Side-chain swaps in a minibinder against a Shigella leucine-rich repeat protein

The target was a leucine-rich repeat domain-containing protein from Shigella, represented by this sequence: MLPINNNFSLSQNSFYNTISGTYADYFSAWDKWEKQALPGEERDEAVSRLKECLINNSDELRLDRLNLSSLPDNLPAQITLLNVSYNQLTNLP

The starting minibinder had this sequence: QLLRRGALPILVMSEDGIYVFAPHQAEVLEAEEDRVRYRLRASPETRRRIRERTLRVILSDDDEEVGWTVTAVPDGDTVTVTPRARRFRRRRQ

Modelled complex:
């Protein structure tokens, strides 16, 4: 089996905090988080938005109205605005 | 208000990402009206990457133009999180 073809790394590889190496780590972690979705959660759409945000270097990440019960452990570093309204984040009473 | 409940996801910013900690992954050391100081359950490498940054977070179902500016300031193995409302929102749900 061949690995999924990802974007080519720019090789800042010593601490796994590079953009290209970080993309692969992010995508893998987000895909894992997606598979843990509870019924009704739209984690597939959330992951699509996360990937687009990272690839496009977006300032804003919109994860609203997706019935999310949690967030993935890692979000794109470059954002300055996070919208998670209209969800069911369980750590919010 | 959200910090008072202890339910807000703990968002910690670093040079290579925004880390999301569940409430159980952090120990509350001090809780004040307008800030909370945590000791994070994180590797030494992760703690070294935490930087002072500010993130705007929109959580409300009622008014998407109202949100929080969340600032995390690291100090050794602790972090102080200060959320400040962007707009007047005493009647939030």
């Amino acid at each position: 089996m061949l690995p999924i073809n990802n974007n080519f790394s720019l090789s800042q590889n010593s601490f796994y905090n590079t953009i290209s190496g970080t993309y692969a780590d992010y995508f893998s972690a987000w895909d894992k988080w997606e598979k843990q979705a509870l019924p009704g959660e739209e984690r597939d759409e959330a992951v699509s938005r996360l990937k687009e945000c990272l690839i496009n270097n977006s300032d804003e990440l919109r994860l609203d109205r997706l019935n999310l019960s949690s967030l993935p452990d890692n979000l794109p570093a470059q954002i300055t605005l996070l919208n998670v309204s209209y969800n069911q984040l369980t750590n919010l009473p | 208000q959200l910090l008072r409940r202890g339910a807000l996801p703990i968002l910690v910013m670093s040079e290579d990402g925004i880390y999301v900690f569940a409430p159980h992954q952090a120990e509350v050391l001090e809780a004040e009206e307008d800030r909370v100081r945590y000791r994070l359950r994180a590797s030494p490498e992760t703690r070294r990457r935490i930087r002072e940054r500010t993130l705007r977070v929109i959580l409300s179902d009622d008014d998407e133009e109202v949100g929080w500016t969340v600032t995390a300031v690291p100090d050794g193995d602790t972090v102080t999180v200060t959320p400040r409302a962007r707009r007047f929102r005493r009647r939030r749900q």

All structures and binding effects described here are computed estimates that only experiments could confirm.

The first variant combined the binder swaps G17->I, R56->M and E64->I, and came out far behind the starting design in the prediction. G17 had lain close to target Y26, N74, L75 and A77, while R56 had paired its backbone with target T80 and L82 and leaned against L81. E64 had only grazed target Y86. The new complex could not be modelled reliably. Crowding at position 17 was one possible cause, but the swaps could not be separated.

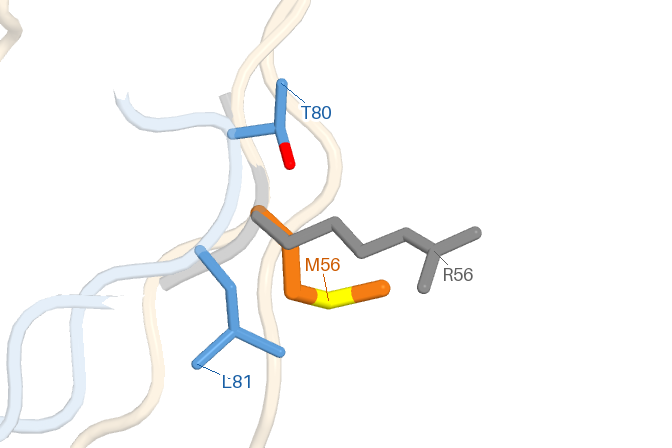
R56->M beside target T80 and L81, with the old side chain in gray, the new one in orange and target residues in blue. Throughout, dashed lines are the polar contacts of just the one model drawn; only those that persist from model to model count as bonds in the text.

The loop swap D61->T was predicted to diminish binding. The aspartate had rested against target Y86, whereas with threonine the binder found no dependable placement. This loop may have needed the charge or the turn-forming tendency of aspartate, neither of which a beta-branched threonine supplies.

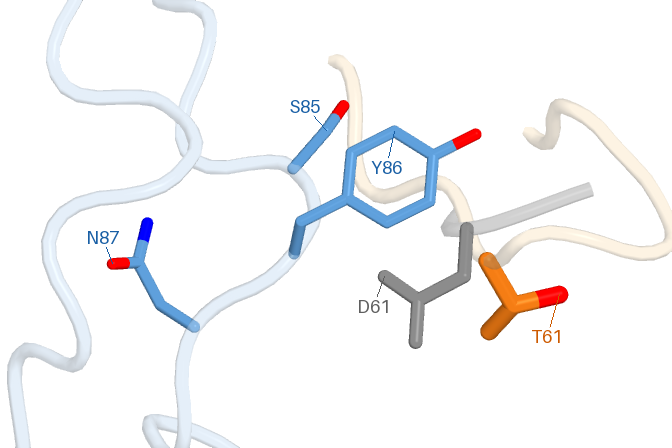
D61->T near target S85, Y86 and N87.

L59->H, in the same loop, was predicted to be neutral. Histidine lay against target V84 as leucine had. Binder S60 and D62 gained backbone hydrogen bonds to target S85 and Y86, respectively, while binder I58 lost its bond to S85. These changes may have balanced out, and the starting design remained the baseline.

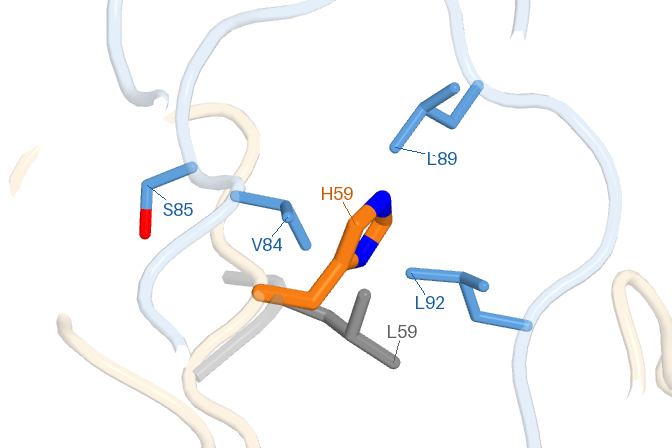
L59->H with target V84, S85, L89 and L92.

With T71->R, the binder came out ahead in the prediction. Neither side chain at this strand position touched the target consistently, so the contacts offered no explanation. R71 was carried forward in the new baseline.

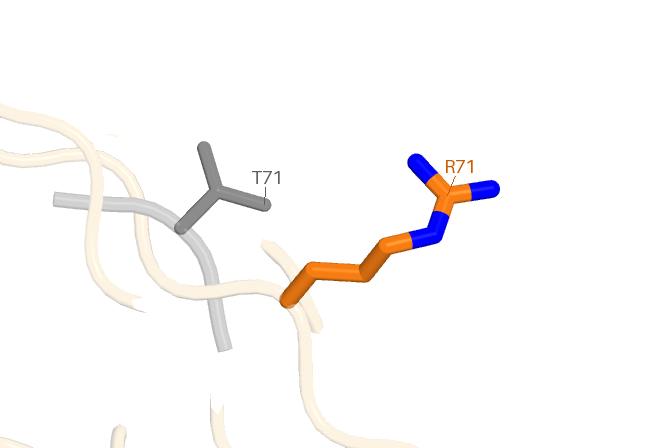
T71->R, with the old binder overlaid on the new pose and no target residue near enough to draw.

Pairing R5->Y with I18->R was predicted to be strongly deleterious. Position 5 stayed clear of the target. Binder I18 had shared a backbone hydrogen bond with target L75 and nestled against L75 and I79. Arginine instead formed a salt bridge with target D25 and a backbone bond to Y26. The binder moved, and its V20 lost the backbone pairing with target D73. Placing a charge at a hydrophobic contact probably disrupted this strand, and the salt bridge did not compensate.

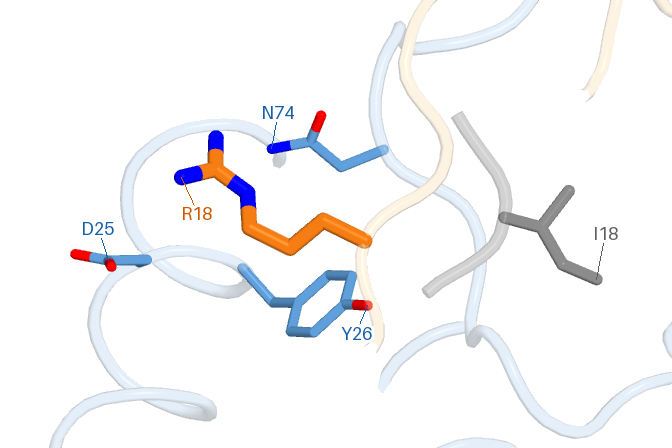
I18->R with target D25, Y26 and N74, the old binder overlaid on the new pose.

A variant carrying D63->S and E65->K was inferior to the baseline by the score. The two acidic loop residues had brushed target Y86 and L81, respectively. Neither replacement kept a steady contact, and the binder settled differently. Such faint contacts explained little, although the loss of negative charge might have altered the loop.

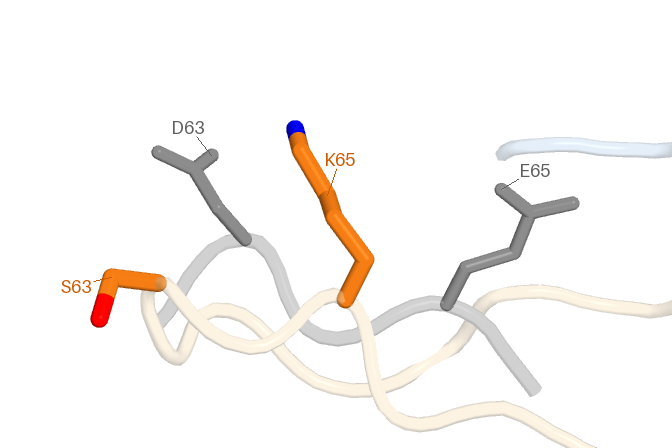
D63->S and E65->K, with the old binder overlaid on the new pose and no target residue within drawing range.

Together, G6->Y, L11->F and L59->A were predicted to boost binding. On the binder's first strand, L11 had scarcely reached target L82, but phenylalanine pressed against L71, L75 and L82. Y6 only skimmed target L89, and A59 remained in light contact with V84 and S85. As the binder repositioned, its L8 gained contact with target L89, though its V20 and L55 lost contact with L71 and L82, respectively. An aromatic ring filling the space among target leucines was the most plausible benefit, but it was not tested alone. All three swaps entered the baseline.

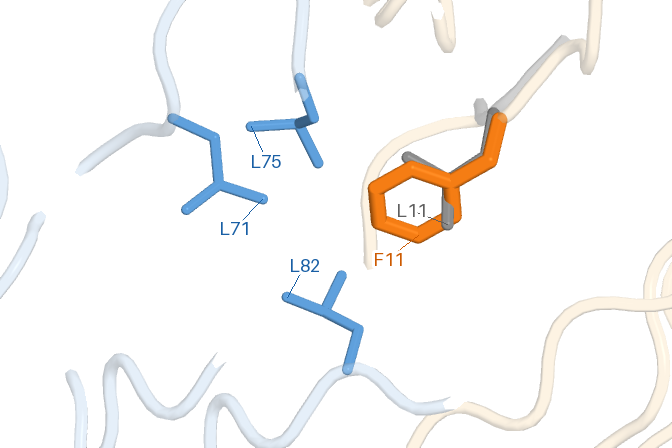
L11->F among target L71, L75 and L82.

F11->H with R53->Q fell far behind in the prediction. Binder F11 had occupied the leucine cluster, and R53 had donated a hydrogen bond to the backbone of target A77. No trustworthy arrangement emerged for the variant. Histidine is a polar ring poorly suited to leucine surroundings, and glutamine is shorter than arginine and uncharged, so either swap could have been responsible.

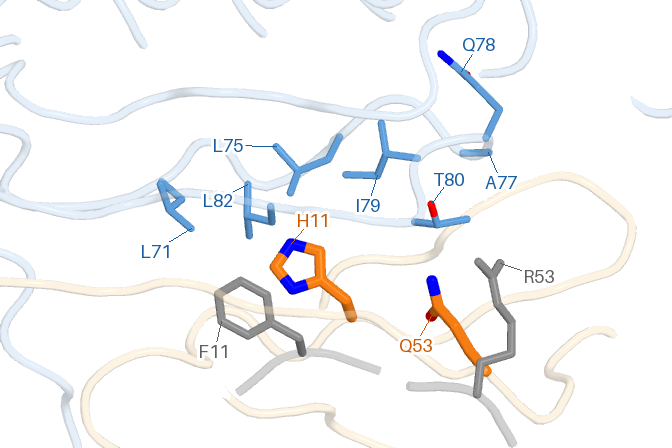
F11->H and R53->Q with target L71, L75, A77, Q78, I79, T80 and L82.

The single swap Y38->N was predicted to diminish binding sharply. Neither residue at this strand position made lasting contact with the target, yet the binder shifted, separating its L8 from target L89 and its V57 from target L82. The effect was presumably indirect, with the large tyrosine supporting the binder's own fold in a way that asparagine could not.

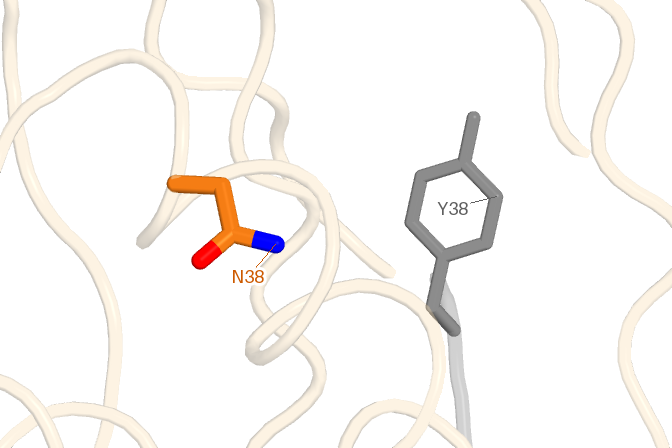
Y38->N, with the old binder overlaid on the new pose and no target residue close enough to show.

Y6->T and P9->E gave a variant that was far inferior by the score. Binder P9 had sat against target L71, whereas glutamate merely grazed S70 and L71. Position 6 exchanged a faint contact with target L89 for one with N91, and the binding geometry changed. Replacing a rigid, nonpolar proline with a flexible acid beside a leucine could account for this, although the loss of tyrosine may also have mattered.

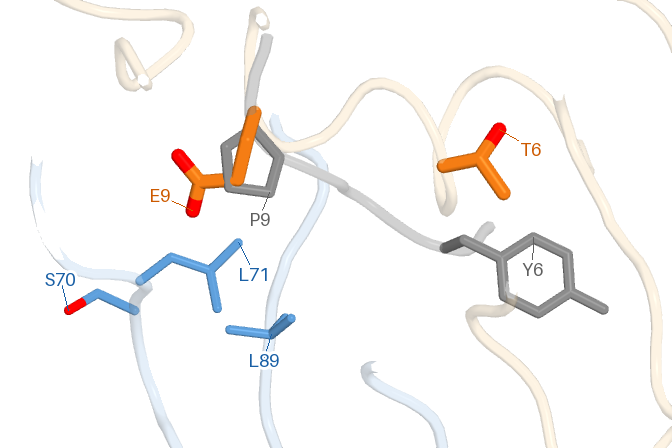
P9->E and Y6->T near target S70, L71 and L89.

The combination of G17->W, P23->S and S60->Y was predicted to be highly deleterious. In the baseline, G17 lay close to target Y26, L75 and A77, P23 rested on target L92, and S60 made a backbone hydrogen bond to target S85 while touching Y86. The variant could not be placed with confidence. Large rings at positions 17 and 60 may have lacked room, and the proline's rigidity was lost at the same time.

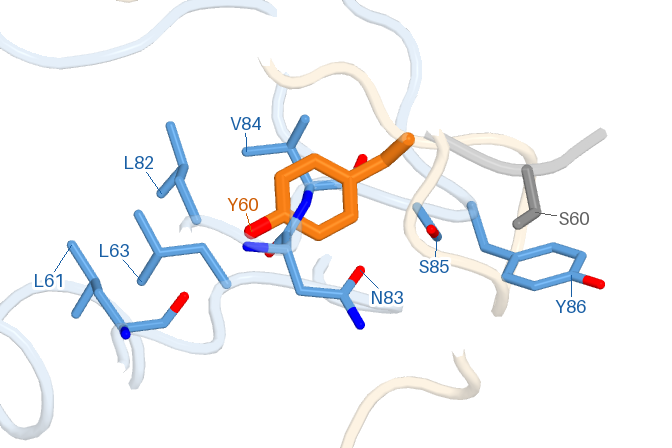
S60->Y overlaid on the earlier design's pose, with target L61, L63, L82, N83, V84, S85 and Y86.

G17->D, V28->I and R56->I together came out well behind the baseline in the prediction. V28 had no regular contact with the target, while R56 belonged to the strand paired with target T80 and L82. The modelled complex was again unreliable. Hydrophobic, aromatic and acidic replacements of G17 had now all accompanied this result, suggesting a need for glycine's small size or backbone freedom, though none had been made in isolation.

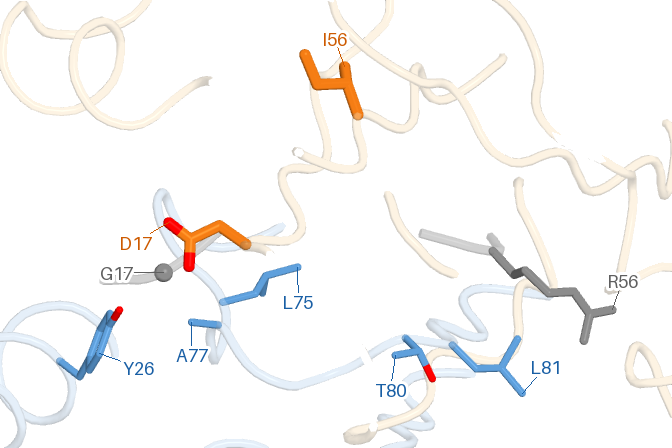
G17->D and R56->I overlaid on the earlier design's pose, with target Y26, L75, A77, T80 and L81.

On its own, D62->Y was predicted to diminish binding greatly. The aspartate had made a backbone hydrogen bond to target Y86, which the new tyrosine only brushed. The binder also moved, and its R53 lost the bond to the backbone of target A77. A compact acidic residue apparently held this loop in a more useful shape than a bulky ring did.

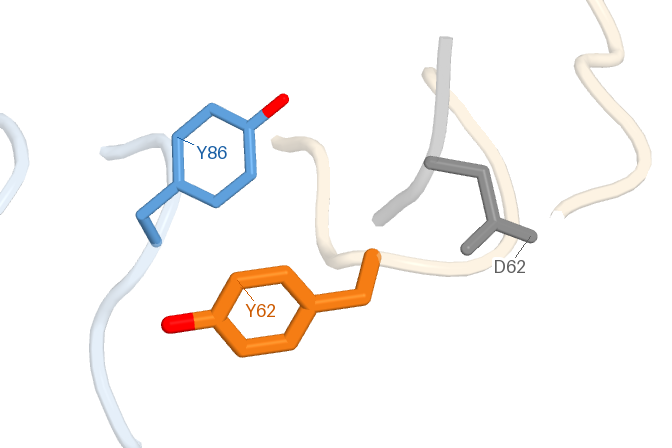
D62->Y beside target Y86.

Swapping L3->M, R4->K and S60->Q left the binder behind in the prediction. Glutamine preserved the contacts of S60 and added a hydrogen bond to target Y86. However, binder L3 had lightly touched target L92 and R4 had lain against it, and neither replacement did so. Binder L8 also parted from target L89. The looser hold on these leucines may have outweighed the added bond.

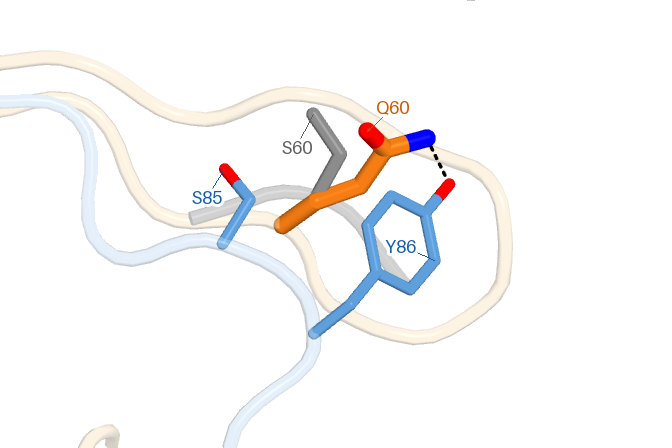
S60->Q beside target S85 and Y86.

The variant with R4->V, V20->L and V57->Y was markedly inferior by the score. Valine at position 4 no longer reached target L92. L20 kept the backbone pairing with target D73 and the contact with L75, but touched L71 in place of P72 and D73. Y57 extended from target L82 to V84. In the altered complex, binder F11 lost target L71 and L75, and binder E64 approached the like-charged target D64. The enlarged side chains at 20 and 57 may have crowded F11 out of its site.

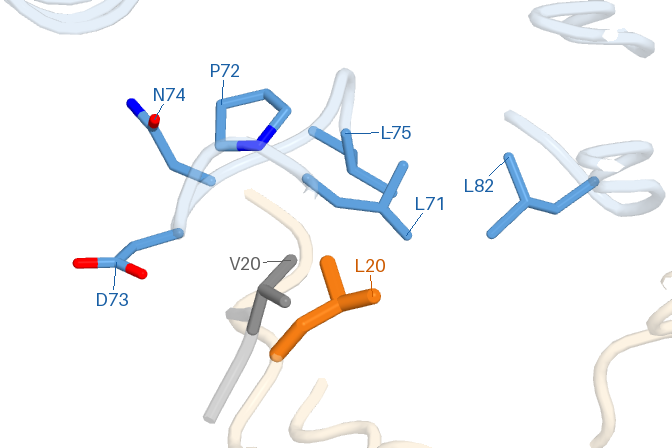
V20->L with target L71, P72, D73, N74, L75 and L82.

S14->M with W68->Y was predicted to be beneficial. Methionine, like serine, only skimmed target A77, and neither aromatic residue at position 68 engaged the target. The binder adjusted its position, and its V57 lost contact with target L82. The contacts did not explain the gain, which may have arisen within the binder's strands. Both swaps were kept in the baseline.

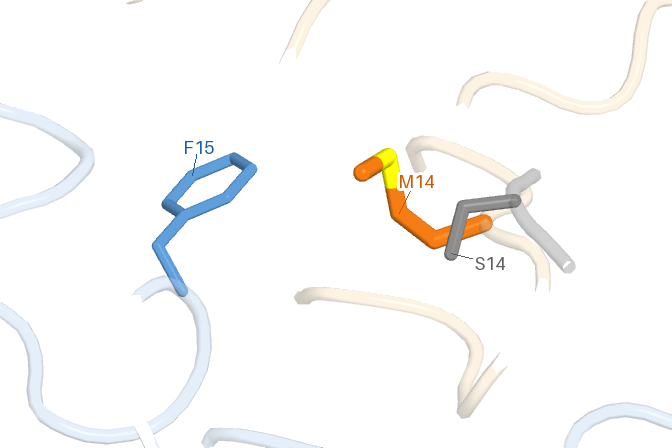
S14->M near target F15, with the old binder overlaid on the new pose.

For L55->A with D61->W, the prediction was a severe loss of binding. Binder L55 had covered target I79 and T80, while D61 by now only grazed target Y86. No credible binding arrangement was found. Alanine probably left the hydrophobic surface of I79 less well covered, but the earlier result with D61->T made the loop swap an equally reasonable suspect.

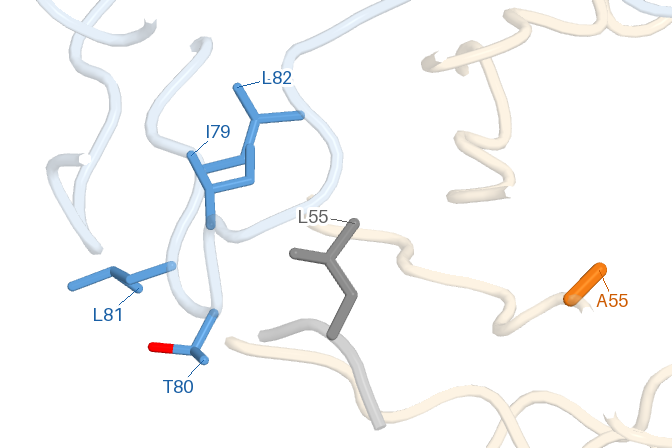
L55->A overlaid on the earlier design's pose, with target I79, T80, L81 and L82.

M14->S combined with E15->Y was predicted to be deleterious. Both positions stayed in marginal contact with target A77, although the binder shifted. The result was consistent with a contribution from methionine, but the accompanying tyrosine prevented that conclusion, and the contacts gave no further clue.

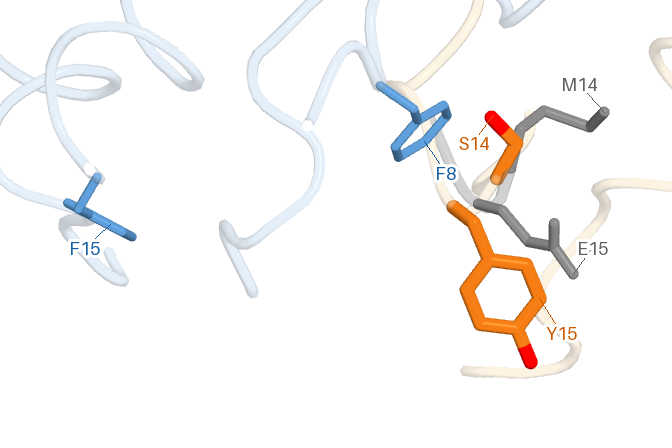
E15->Y and M14->S near target F8 and F15.

The best design overall carried G6->Y, L11->F, S14->M, L59->A, W68->Y and T71->R. It came out far ahead of the starting design in the prediction, and its interface was modelled with confidence.

Its sequence was: QLLRRYALPIFVMMEDGIYVFAPHQAEVLEAEEDRVRYRLRASPETRRRIRERTLRVIASDDDEEVGYTVRAVPDGDTVTVTPRARRFRRRRQ

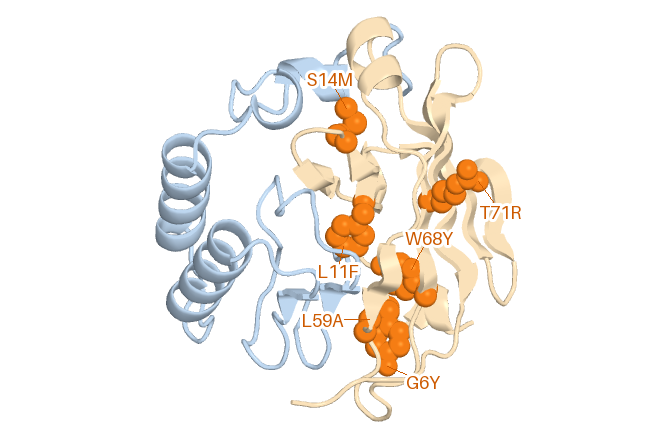
The whole final complex, with the target in pale blue, the binder in pale orange and side chains that differ from the start as orange spheres.

Taken together, the predictions favored a binder that paired backbones with two stretches of the target, binder I18 and V20 with target L75 and D73, and binder R56 and I58 with target T80, L82 and V84. They favored nonpolar side chains around these bonds: phenylalanine at 11 among target L71, L75 and L82, isoleucine at 18 against L75 and I79, a compact valine at 20, leucine at 55 over I79, and isoleucine at 58 against L81. Polar anchors bordered this core, with binder R51 and R53 bonding to the target backbone at A77, D16 to Y26, and S60 to S85. Several of these preferences rested on grouped swaps or on modelled contacts alone.

The predictions also favored retaining binder P9, G17, Y38, D61 and D62, along with R71 away from the interface, whereas position 59 tolerated varied side chains. They argued against polar or charged residues at 11 and 18, added bulk at 17, 20, 57 and 62, and giving up hydrophobic contact for an extra salt bridge or hydrogen bond.